Researcher: The target is a MarR family winged helix-turn-helix transcriptional regulator from Lactobacillaceae: MYKGFSKRTKRLEQLINKKVSQVFEQNGVATISYSSFSVLEYLKVHQGSDVFQKDIEHALSVNRATASKMIKLLTQKGYIRQQPYAQDARYKLLFLTDEGQQLYEEDIRAALELDRFFNDVLSEEDFLAFDQIYEKLSEKLSE

The starting design is a 74-residue minibinder: QSEALELFRLAARTGLHSPFLLPIYEKFSPEAIEEAFEAFVAEVERSGSLSPEDEEELRRMAHYVEVLSKFREQ

Co-folded model of the target and the binder:
């Protein structure tokens, strides 16, 4: 009995999310959302550059309110810190703390374990076919 | 090596880093990987002006390669 494309993709997303949670929990890193992890990754990748909230908004395609909430949460948890920008104190520079750096490194190990899992299950041909499907649907759904 | 370079090209074209970059560390020496990545970066830079999106993609790939190098040594 076929349940339709959208219902099957929703079920697959649920199964993937369950696997992601299991892998992160086994590695002791289930303390923040994936979107919050993306903020830590951005800061890590751009070490040596000035990073402001607007850079997070752009890189993650999130609005100002969402970025502000993510930054506030990560600051409250001690994973990032904010510093007034010397040239204009209305803007704040964002930095990883040592704890944020450690959390990111633990999260990356879990992410790599997840990557290895999917590489063991799917072939290169499977990934290329998925990319074609993804690109076609993404284009049409973004019109 | 030319095989490693092709895997970097596939990773960049698809945006799928793990399927194409994880196998590099099983197939090639660290020296061959570094040489292939340097060749890939030079190829991208020669193709014209780098857009901000191109620069971001290269930065993310470089980071992923660095992370994989760390885990190979462990």
């Amino acid at each position: 009995m076929y349940k339709g494309f959208s219902k099957r993709t929703k079920r697959l997303e649920q199964l993937i999310n369950k696997k992601v949670s299991q892998v992160f929990e086994q590695n002791g890193v289930a303390t923040i959302s994936y979107s919050s992890f993306s903020v830590l990754e951005y800061l890590k990748v751009h070490q040596g550059s000035d990073v402001f909230q607007k850079d997070i908004e752009h890189a993650l395609s999130v609005n100002r309110a969402t970025a502000s909430k993510m930054i506030k949460l990560l600051t409250q948890k001690g994973y990032i810190r904010q510093q007034p920008y010397a040239q204009d104190a209305r803007y704040k520079l964002l930095f990883l703390t040592d704890e944020g750096q450690q959390l990111y490194e633990e999260d990356i190990r879990a992410a790599l374990e997840l990557d290895r899992f999917f590489n063991d299950v799917l072939s290169e041909e499977d990934f290329l076919a998925f990319d074609q499907i993804y690109e076609k649907l993404s284009e049409k759904l973004s019109e | 090596q030319s095989e490693a370079l092709e895997l970097f090209r596939l990773a960049a074209r698809t945006g799928l880093h793990s399927p194409f970059l994880l196998p590099i560390y099983e197939k090639f020496s660290p020296e061959a990987i570094e040489e292939a990545f340097e060749a890939f970066v030079a190829e991208v830079e020669r193709s014209g002006s780098l857009s901000p999106e191109d620069e971001e993609e290269l930065r993310r790939m470089a980071h992923y390669v660095e992370v994989l190098s760390k885990f190979r040594e462990q």

How does it sit?

Modeller: All structures and binding effects here come from computation, with nothing measured. On one side, binder T14, L16, P19 and F20 lie against target E124, F127, L128 and D131, while S18 and L22 meet target D115, R116 and N119. On the other, the binder's fourth helix sets E56, R59 and H63 against target K44, V45, H46 and Y104, and Y64, V67 and F71 against the patch around target I108 and L112. Each variant is compared with its parent, the best design up to that point.

Researcher: Say what R59E does to the interaction with the target.

Modeller: It is predicted to loosen it. Binder R59, in helix 4, rests against target V45 and H46. Glutamate is shorter and oppositely charged, so it may cover them poorly, but the variant has no reliable pose to confirm that.

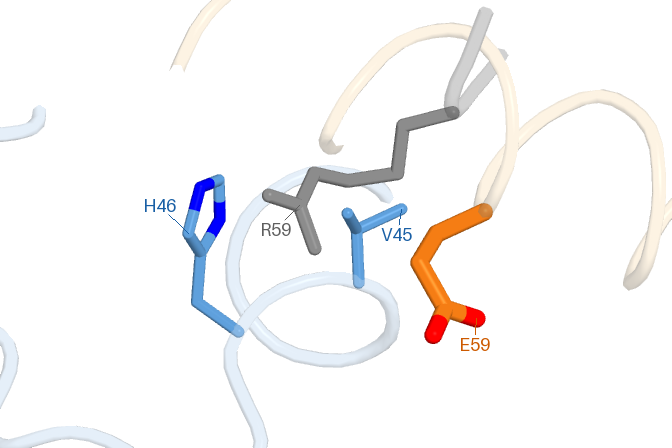
R59E beside target V45 and H46, with the old side chain gray, the new one orange and target residues blue. These views use one predicted model apiece and draw its polar contacts as dashes; a bond that most other predictions lack is treated as absent in the text.

Researcher: Is the E6R variant an improvement over the parent?

Modeller: Yes, a predicted improvement. E6, in binder helix 1, has no lasting contact, whereas arginine forms a salt bridge with target E124. A long, positive side chain seems to suit this acidic edge. The variant becomes the parent.

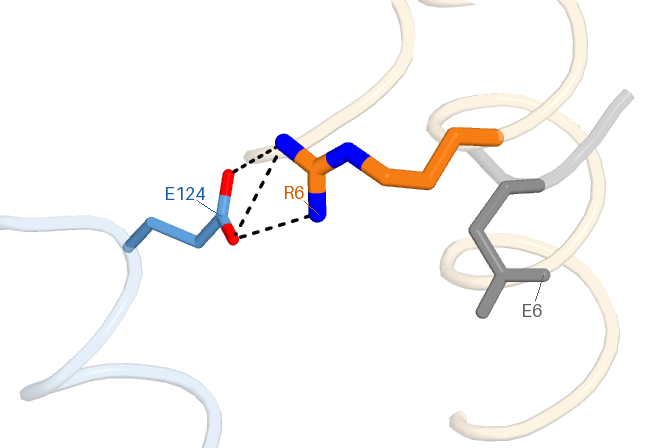
E6R with target E124.

Researcher: Assess whether S18H, E26K, E56V and K70A together gain or lose affinity.

Modeller: They are predicted to lose a great deal, and the pose becomes uncertain. In the parent, binder S18 touches target D115 and N119, E26 pairs with target R116, E56 hydrogen-bonds to target H46, and K70 pairs with target E105. Lysine at 26 could repel R116, and valine and alanine cannot make those side-chain bonds, but the effects cannot be separated.

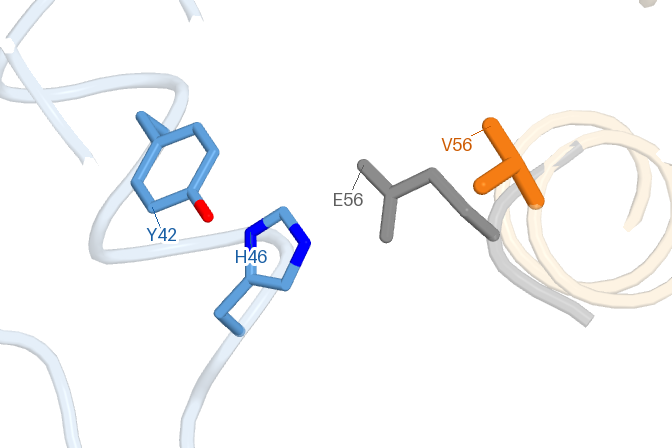
E56V laid onto the parent's pose, with target Y42 and H46.

Researcher: Explain whether R13K, S18G, E26D and F71L gain or lose affinity.

Modeller: The set gains predicted affinity and becomes the parent. On the binder, G18 keeps the backbone hydrogen bond to target N119, which needs no side chain, and D26 keeps the salt bridge to target R116. K13 gives up a faint touch on target L128. The smaller L71 leaves target I108 but still meets R109 and L112. Meanwhile, binder F20 reaches target F127 and binder L68 reaches target L112. The surfaces may settle together better, though no single replacement can be credited.

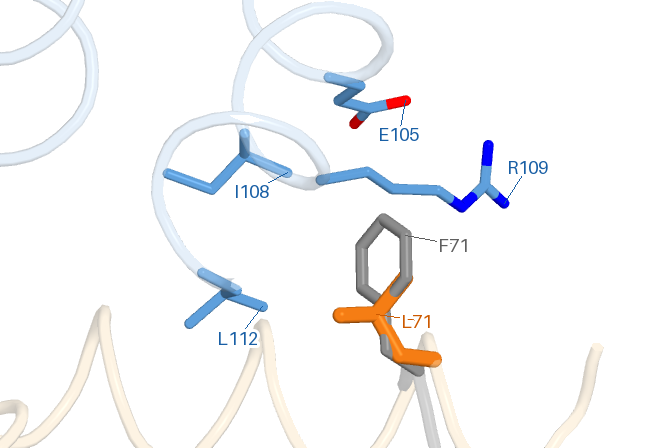
F71L with target E105, I108, R109 and L112.

Researcher: Is this binder improved by L7H, L68I and L71I?

Modeller: It appears not; predicted binding is much worse, with no dependable pose. Binder L7 only grazes target E124, but L68 and L71 both lie on target L112. Isoleucine branches nearer the backbone than leucine, which could spoil that fit, although the polar histidine might also contribute.

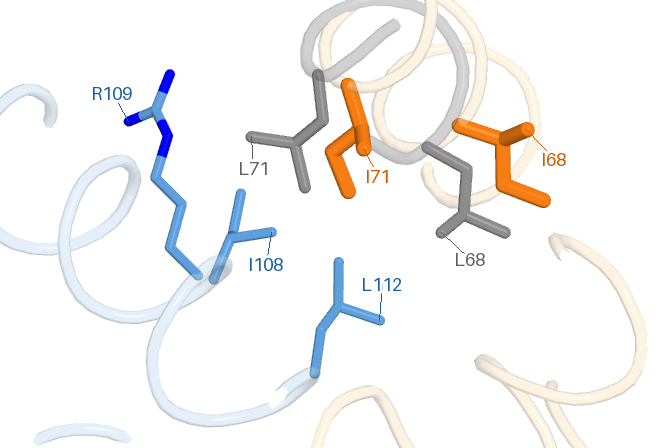
L71I and L68I with target I108, R109 and L112.

Researcher: How do L16A, Y25V, E56K and Y64S affect recognition of the target?

Modeller: Modelled recognition suffers badly. Binder A16 no longer reaches target F127, K56 loses the hydrogen bond to target H46, and S64 loses both target L112 and D115. Position 25 has no stable contact either way. Binder F20 also leaves target F127, and H63 stops packing against target Y104. The loss probably reflects thinner contact across both sides of the site.

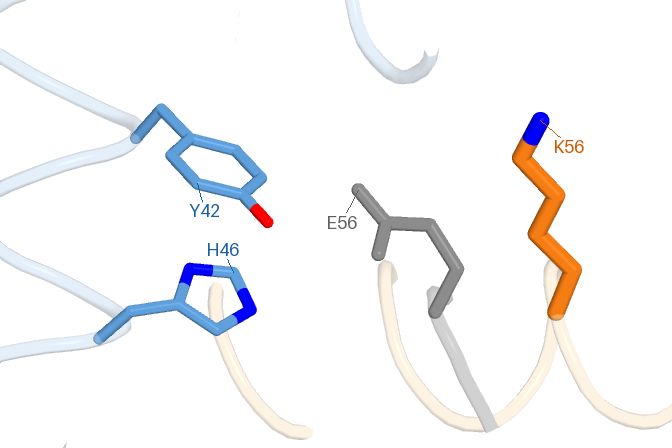
E56K with target Y42 and H46.

Researcher: What do P19T, P23R and Y25Q do to the interaction?

Modeller: They loosen it greatly in the prediction, and the binder cannot be placed with confidence. All three are in binder helix 2, where P19 sits on target F127, P23 brushes target N119, and Y25 has no regular partner. Removing two prolines could reshape this helix, but the set does not show which change matters.

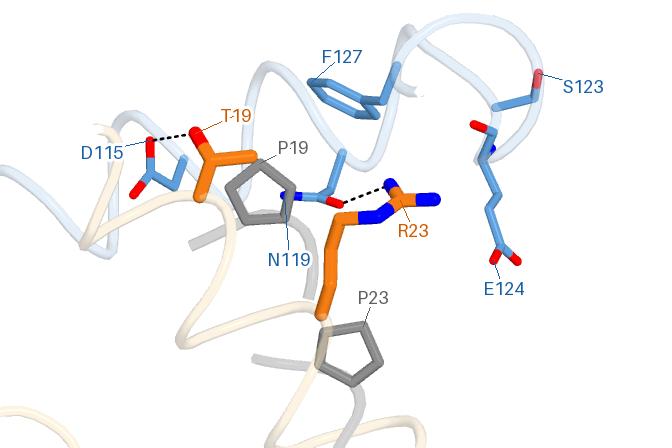
P23R and P19T with target D115, N119, E124 and F127.

Researcher: Is Q74E an improvement over the parent?

Modeller: No, it is predicted to be a large step backward. Q74, the binder's last residue, hydrogen-bonds to target R109. Glutamate might be expected to pair well with arginine, yet no trustworthy pose emerges. The contacts do not explain this result.

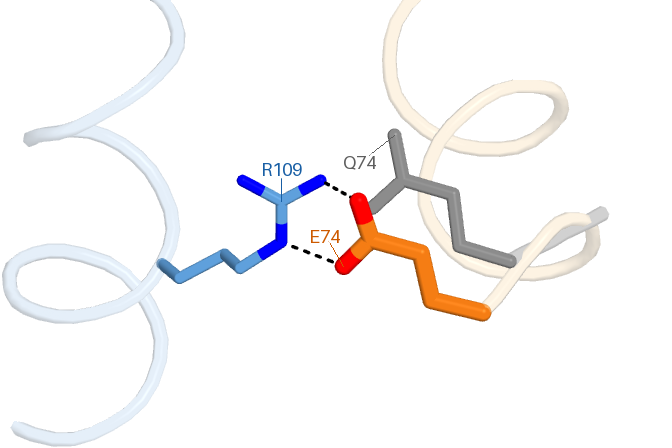
Q74E with target R109.

Researcher: Is a variant with L22A, P23R and Y25Q likely to gain or lose affinity?

Modeller: It is predicted to lose affinity. Binder L22 lies against target D115 and R116, whereas alanine only skims the surface. R23 reaches target N119, E124 and F127 and hydrogen-bonds to the backbone of target L122, while Q25 stays uninvolved. The backbone bond to N119 shifts from binder G18 to P19, and binder F20 leaves target E124 and L128. Binder L10 and Y64 pick up contacts, but the gains apparently fall short of the lost packing.

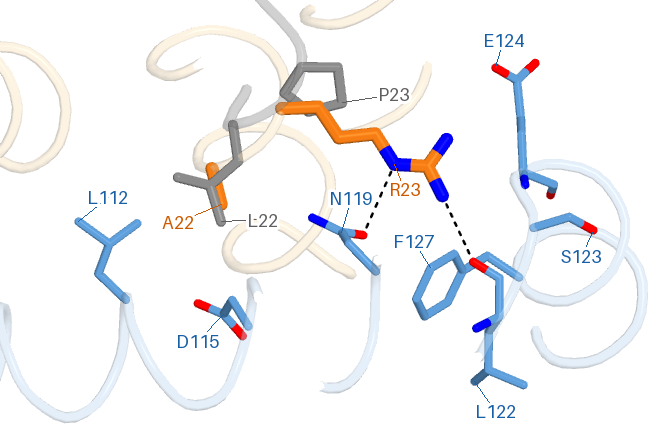
P23R and L22A with target D115, N119, L122, E124 and F127.

Researcher: Does P19T alone gain or lose affinity?

Modeller: It loses much of its predicted affinity, and the pose is unresolved. Binder P19 presents a compact, nonpolar ring to target F127 and restrains the backbone near the start of helix 2. Threonine's polar hydroxyl and branched shape may fit poorly there. This replacement could by itself account for the earlier loss with P19T, P23R and Y25Q.

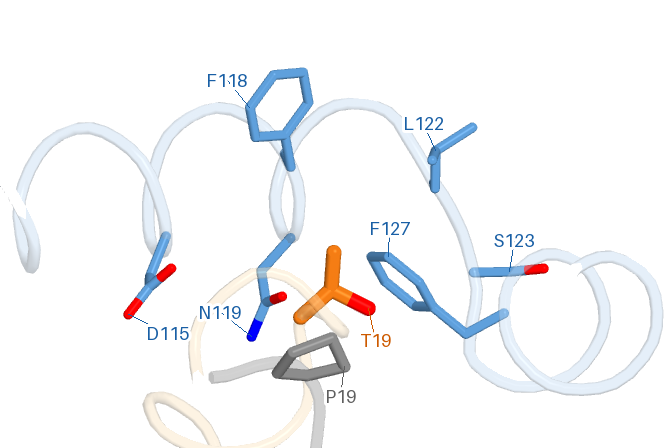
P19T laid onto the parent's pose, with target D115, N119 and F127.

Researcher: Is the binder improved by T14I, Y25D, D26K and Q74D?

Modeller: It appears not; computed binding worsens sharply and no pose is convincing. In the parent, binder T14 meets target D131, D26 pairs with target R116, Q74 bonds to target R109, and Y25 makes no steady contact. Lysine again puts a positive charge opposite R116, and isoleucine puts pure hydrocarbon beside an acid. Both are plausible causes, though neither is isolated.

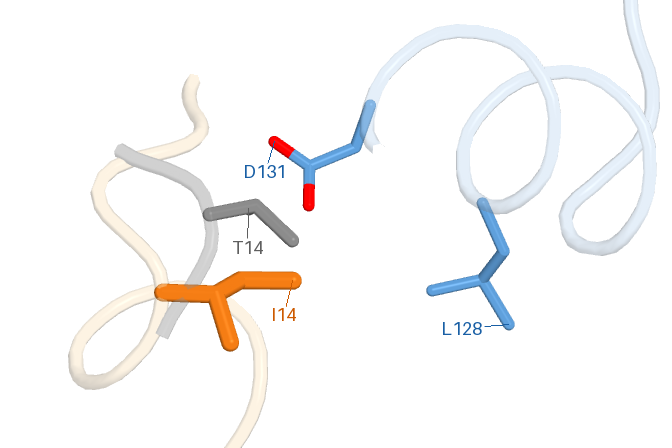
T14I laid onto the parent's pose, with target L128 and D131.

Researcher: Help me understand the effect of L10M, T14K and F20K on recognition.

Modeller: Predicted recognition suffers severely, leaving the placement in doubt. Binder L10 lightly touches target E124 and L128, and T14 meets target D131. Binder F20 spans target E124, F127 and L128. Lysines might seem suited to the nearby acids, but F20K trades an aromatic ring for a charge on a partly hydrophobic patch, which may be the larger cost.

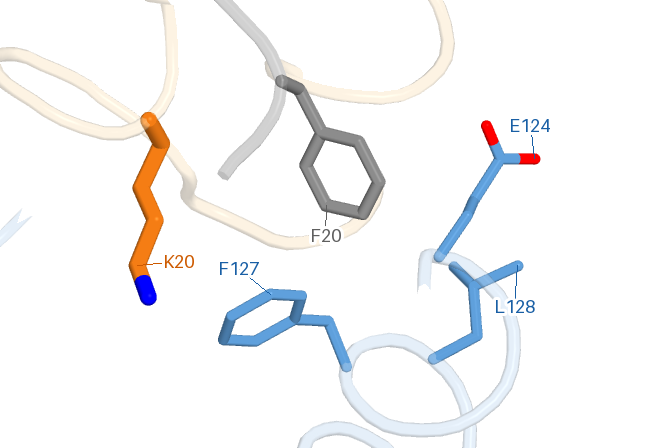
F20K laid onto the parent's pose, with target E124, F127 and L128.

Researcher: Say what L16F, G18N, L22I and R59V do to the interaction.

Modeller: They are predicted to loosen it drastically, with no reliable pose. Each alters a binder contact: L16 with target F127, G18 with N119, L22 with D115 and R116, and R59 with V45 and H46. Added bulk at 16 and 18 could crowd the approach to helix 2, while valine lacks arginine's reach. The blame cannot be apportioned.

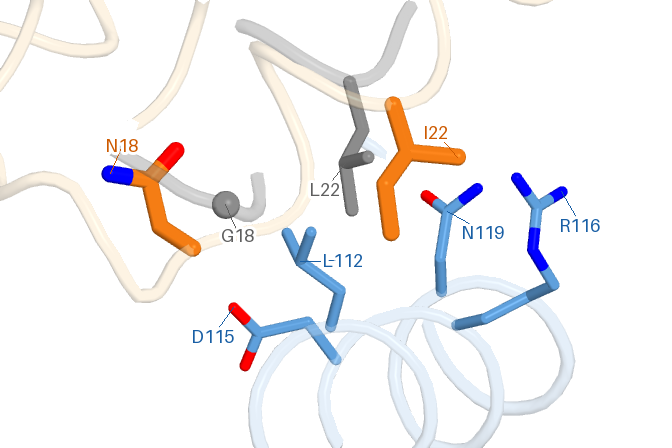
L22I and G18N with target L112, D115, R116 and N119.

Researcher: Is the variant with L7M, F20Y, Y64W and V67I an improvement?

Modeller: No, the prediction is a step backward. Binder M7 loses a faint contact with target E124, and Y20 keeps only target L128 of phenylalanine's partners. W64 moves onto target I108, giving up L112 and the hydrogen bond to D115, while I67 scarcely reaches I108. Binder E3 also comes near the like-charged target E124. The larger side chains seem to fit less closely.

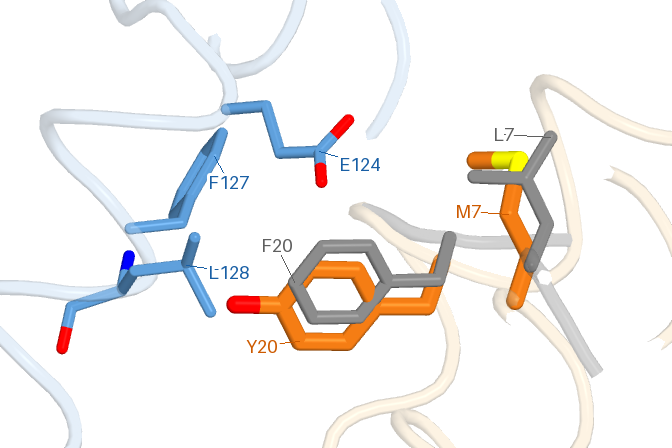
F20Y and L7M with target E124, F127 and L128.

Researcher: Assess whether L68I alone gains or loses affinity.

Modeller: It is expected to lose a lot. Binder L68 rests on target L112, and isoleucine does not hold that contact. Further along helix 4, binder E56 stops packing against target H46. The two isomers are similarly hydrophobic, so shape is the likely cause, perhaps through a shift of the helix.

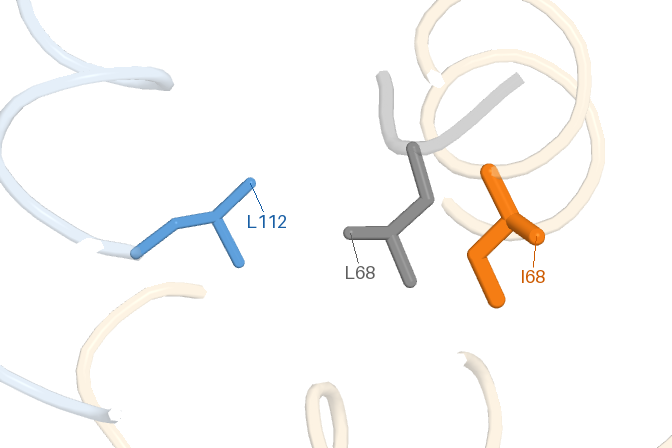
L68I with target L112.

Researcher: Explain whether L10K, L22Y and R60E gain or lose affinity.

Modeller: The set loses heavily in predicted affinity. Yet binder K10 gains a salt bridge with target E124, Y22 still meets target D115 and R116, and position 60 still grazes target V45. Binder P23 and V67 even add packing on target N119 and L112, respectively. These contacts leave the loss unexplained, and show that a new salt bridge guarantees nothing.

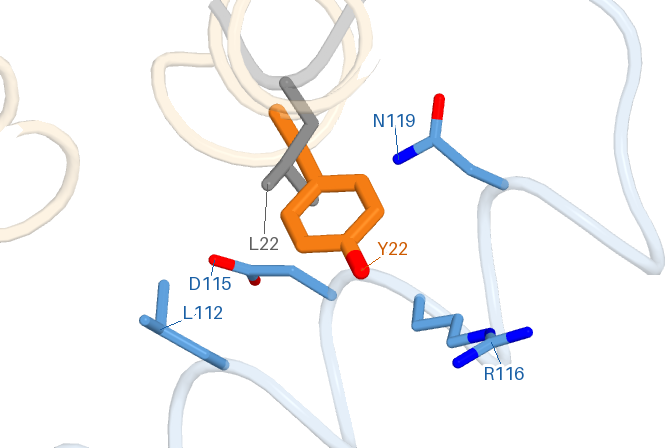
L22Y with target L112, D115, R116 and N119.

Researcher: Is the binder improved by P23R, E53R and Q74E?

Modeller: It appears so in the prediction, and this becomes the parent. Binder R23 lies along target N119 and hydrogen-bonds to the backbone of target L122, where proline hardly made contact. R53, like the glutamate before it, has no steady partner, and E74 loses the bond to target R109. Binder K13 gains a salt bridge with target D131, and P19 reaches target D115. Against that, G18 loses its bond to target N119, F20 leaves target L128, E56 packs less on target H46, and E3 nears target E124.

R23 is a plausible contributor, here with L22 and P19 intact, but it is never tested alone. Q74E is carried along despite its large predicted loss on its own, so context evidently matters.

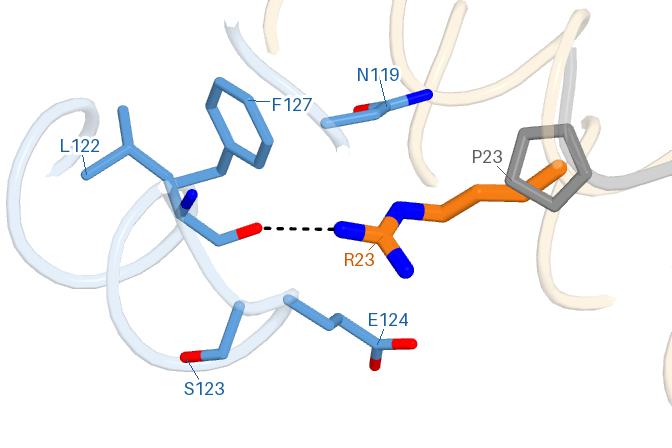
P23R with target N119, L122, E124 and F127.

Researcher: What is the effect of P19L, L22A, V44L and R60V on recognition?

Modeller: Modelled recognition suffers. Binder L19 keeps proline's contacts and adds packing on target N119, and position 44, in helix 3, stays off the interface. However, A22 gives up leucine's packing on target L112, D115 and R116, and V60 loses the parent's salt bridge with target E41. Binder R23 gains a bond to target N119, while F20 leaves target E124. The shortened side chains at 22 and 60 are the likeliest causes.

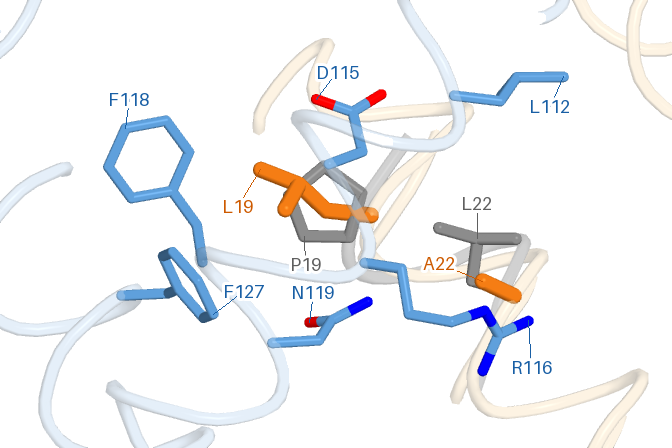
P19L and L22A with target L112, D115, R116, N119 and F127.

Researcher: Which design comes out best overall?

Modeller: The one carrying E6R, R13K, S18G, P23R, E26D, E53R, F71L and Q74E. It is predicted to bind far better than the start, with a confidently modelled interface. Its sequence is: QSEALRLFRLAAKTGLHGPFLLRIYDKFSPEAIEEAFEAFVAEVERSGSLSPRDEEELRRMAHYVEVLSKLREE

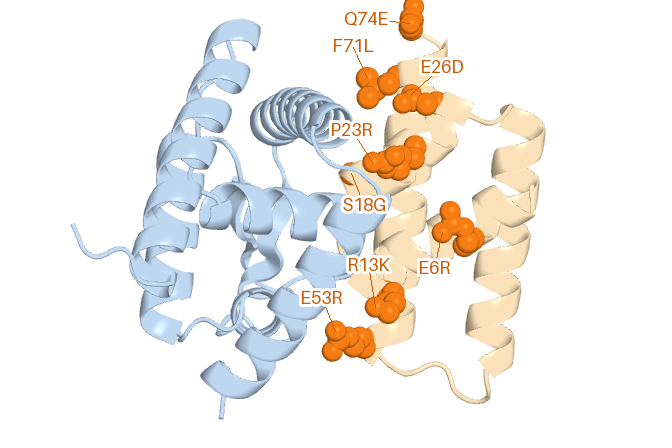
The final complex, with the target pale blue, the binder pale orange and side chains that differ from the start as orange spheres.

Researcher: What does this target want from a binder?

Modeller: The predictions favor closely fitted nonpolar side chains on two patches. Binder L16, P19 and F20 cover target F127, while L22, Y64, V67, L68 and L71 cover the stretch from target I108 to R116. Around them, the predictions favor complementary polar groups: binder R6 for target E124, K13 for D131, D26 for R116, R60 for E41, and R23 for the L122 backbone. Binder E56, R59 and H63 hold the region around target H46 and Y104.

Single replacements give the firmest guidance: keep arginine at 6, and avoid glutamate at 59, threonine at 19 and isoleucine at 68. Glutamate at 74 depends on context. Combined replacements argue more tentatively against alanine at 22, lysine at 20 or 26, and bulkier rings at 20 and 64.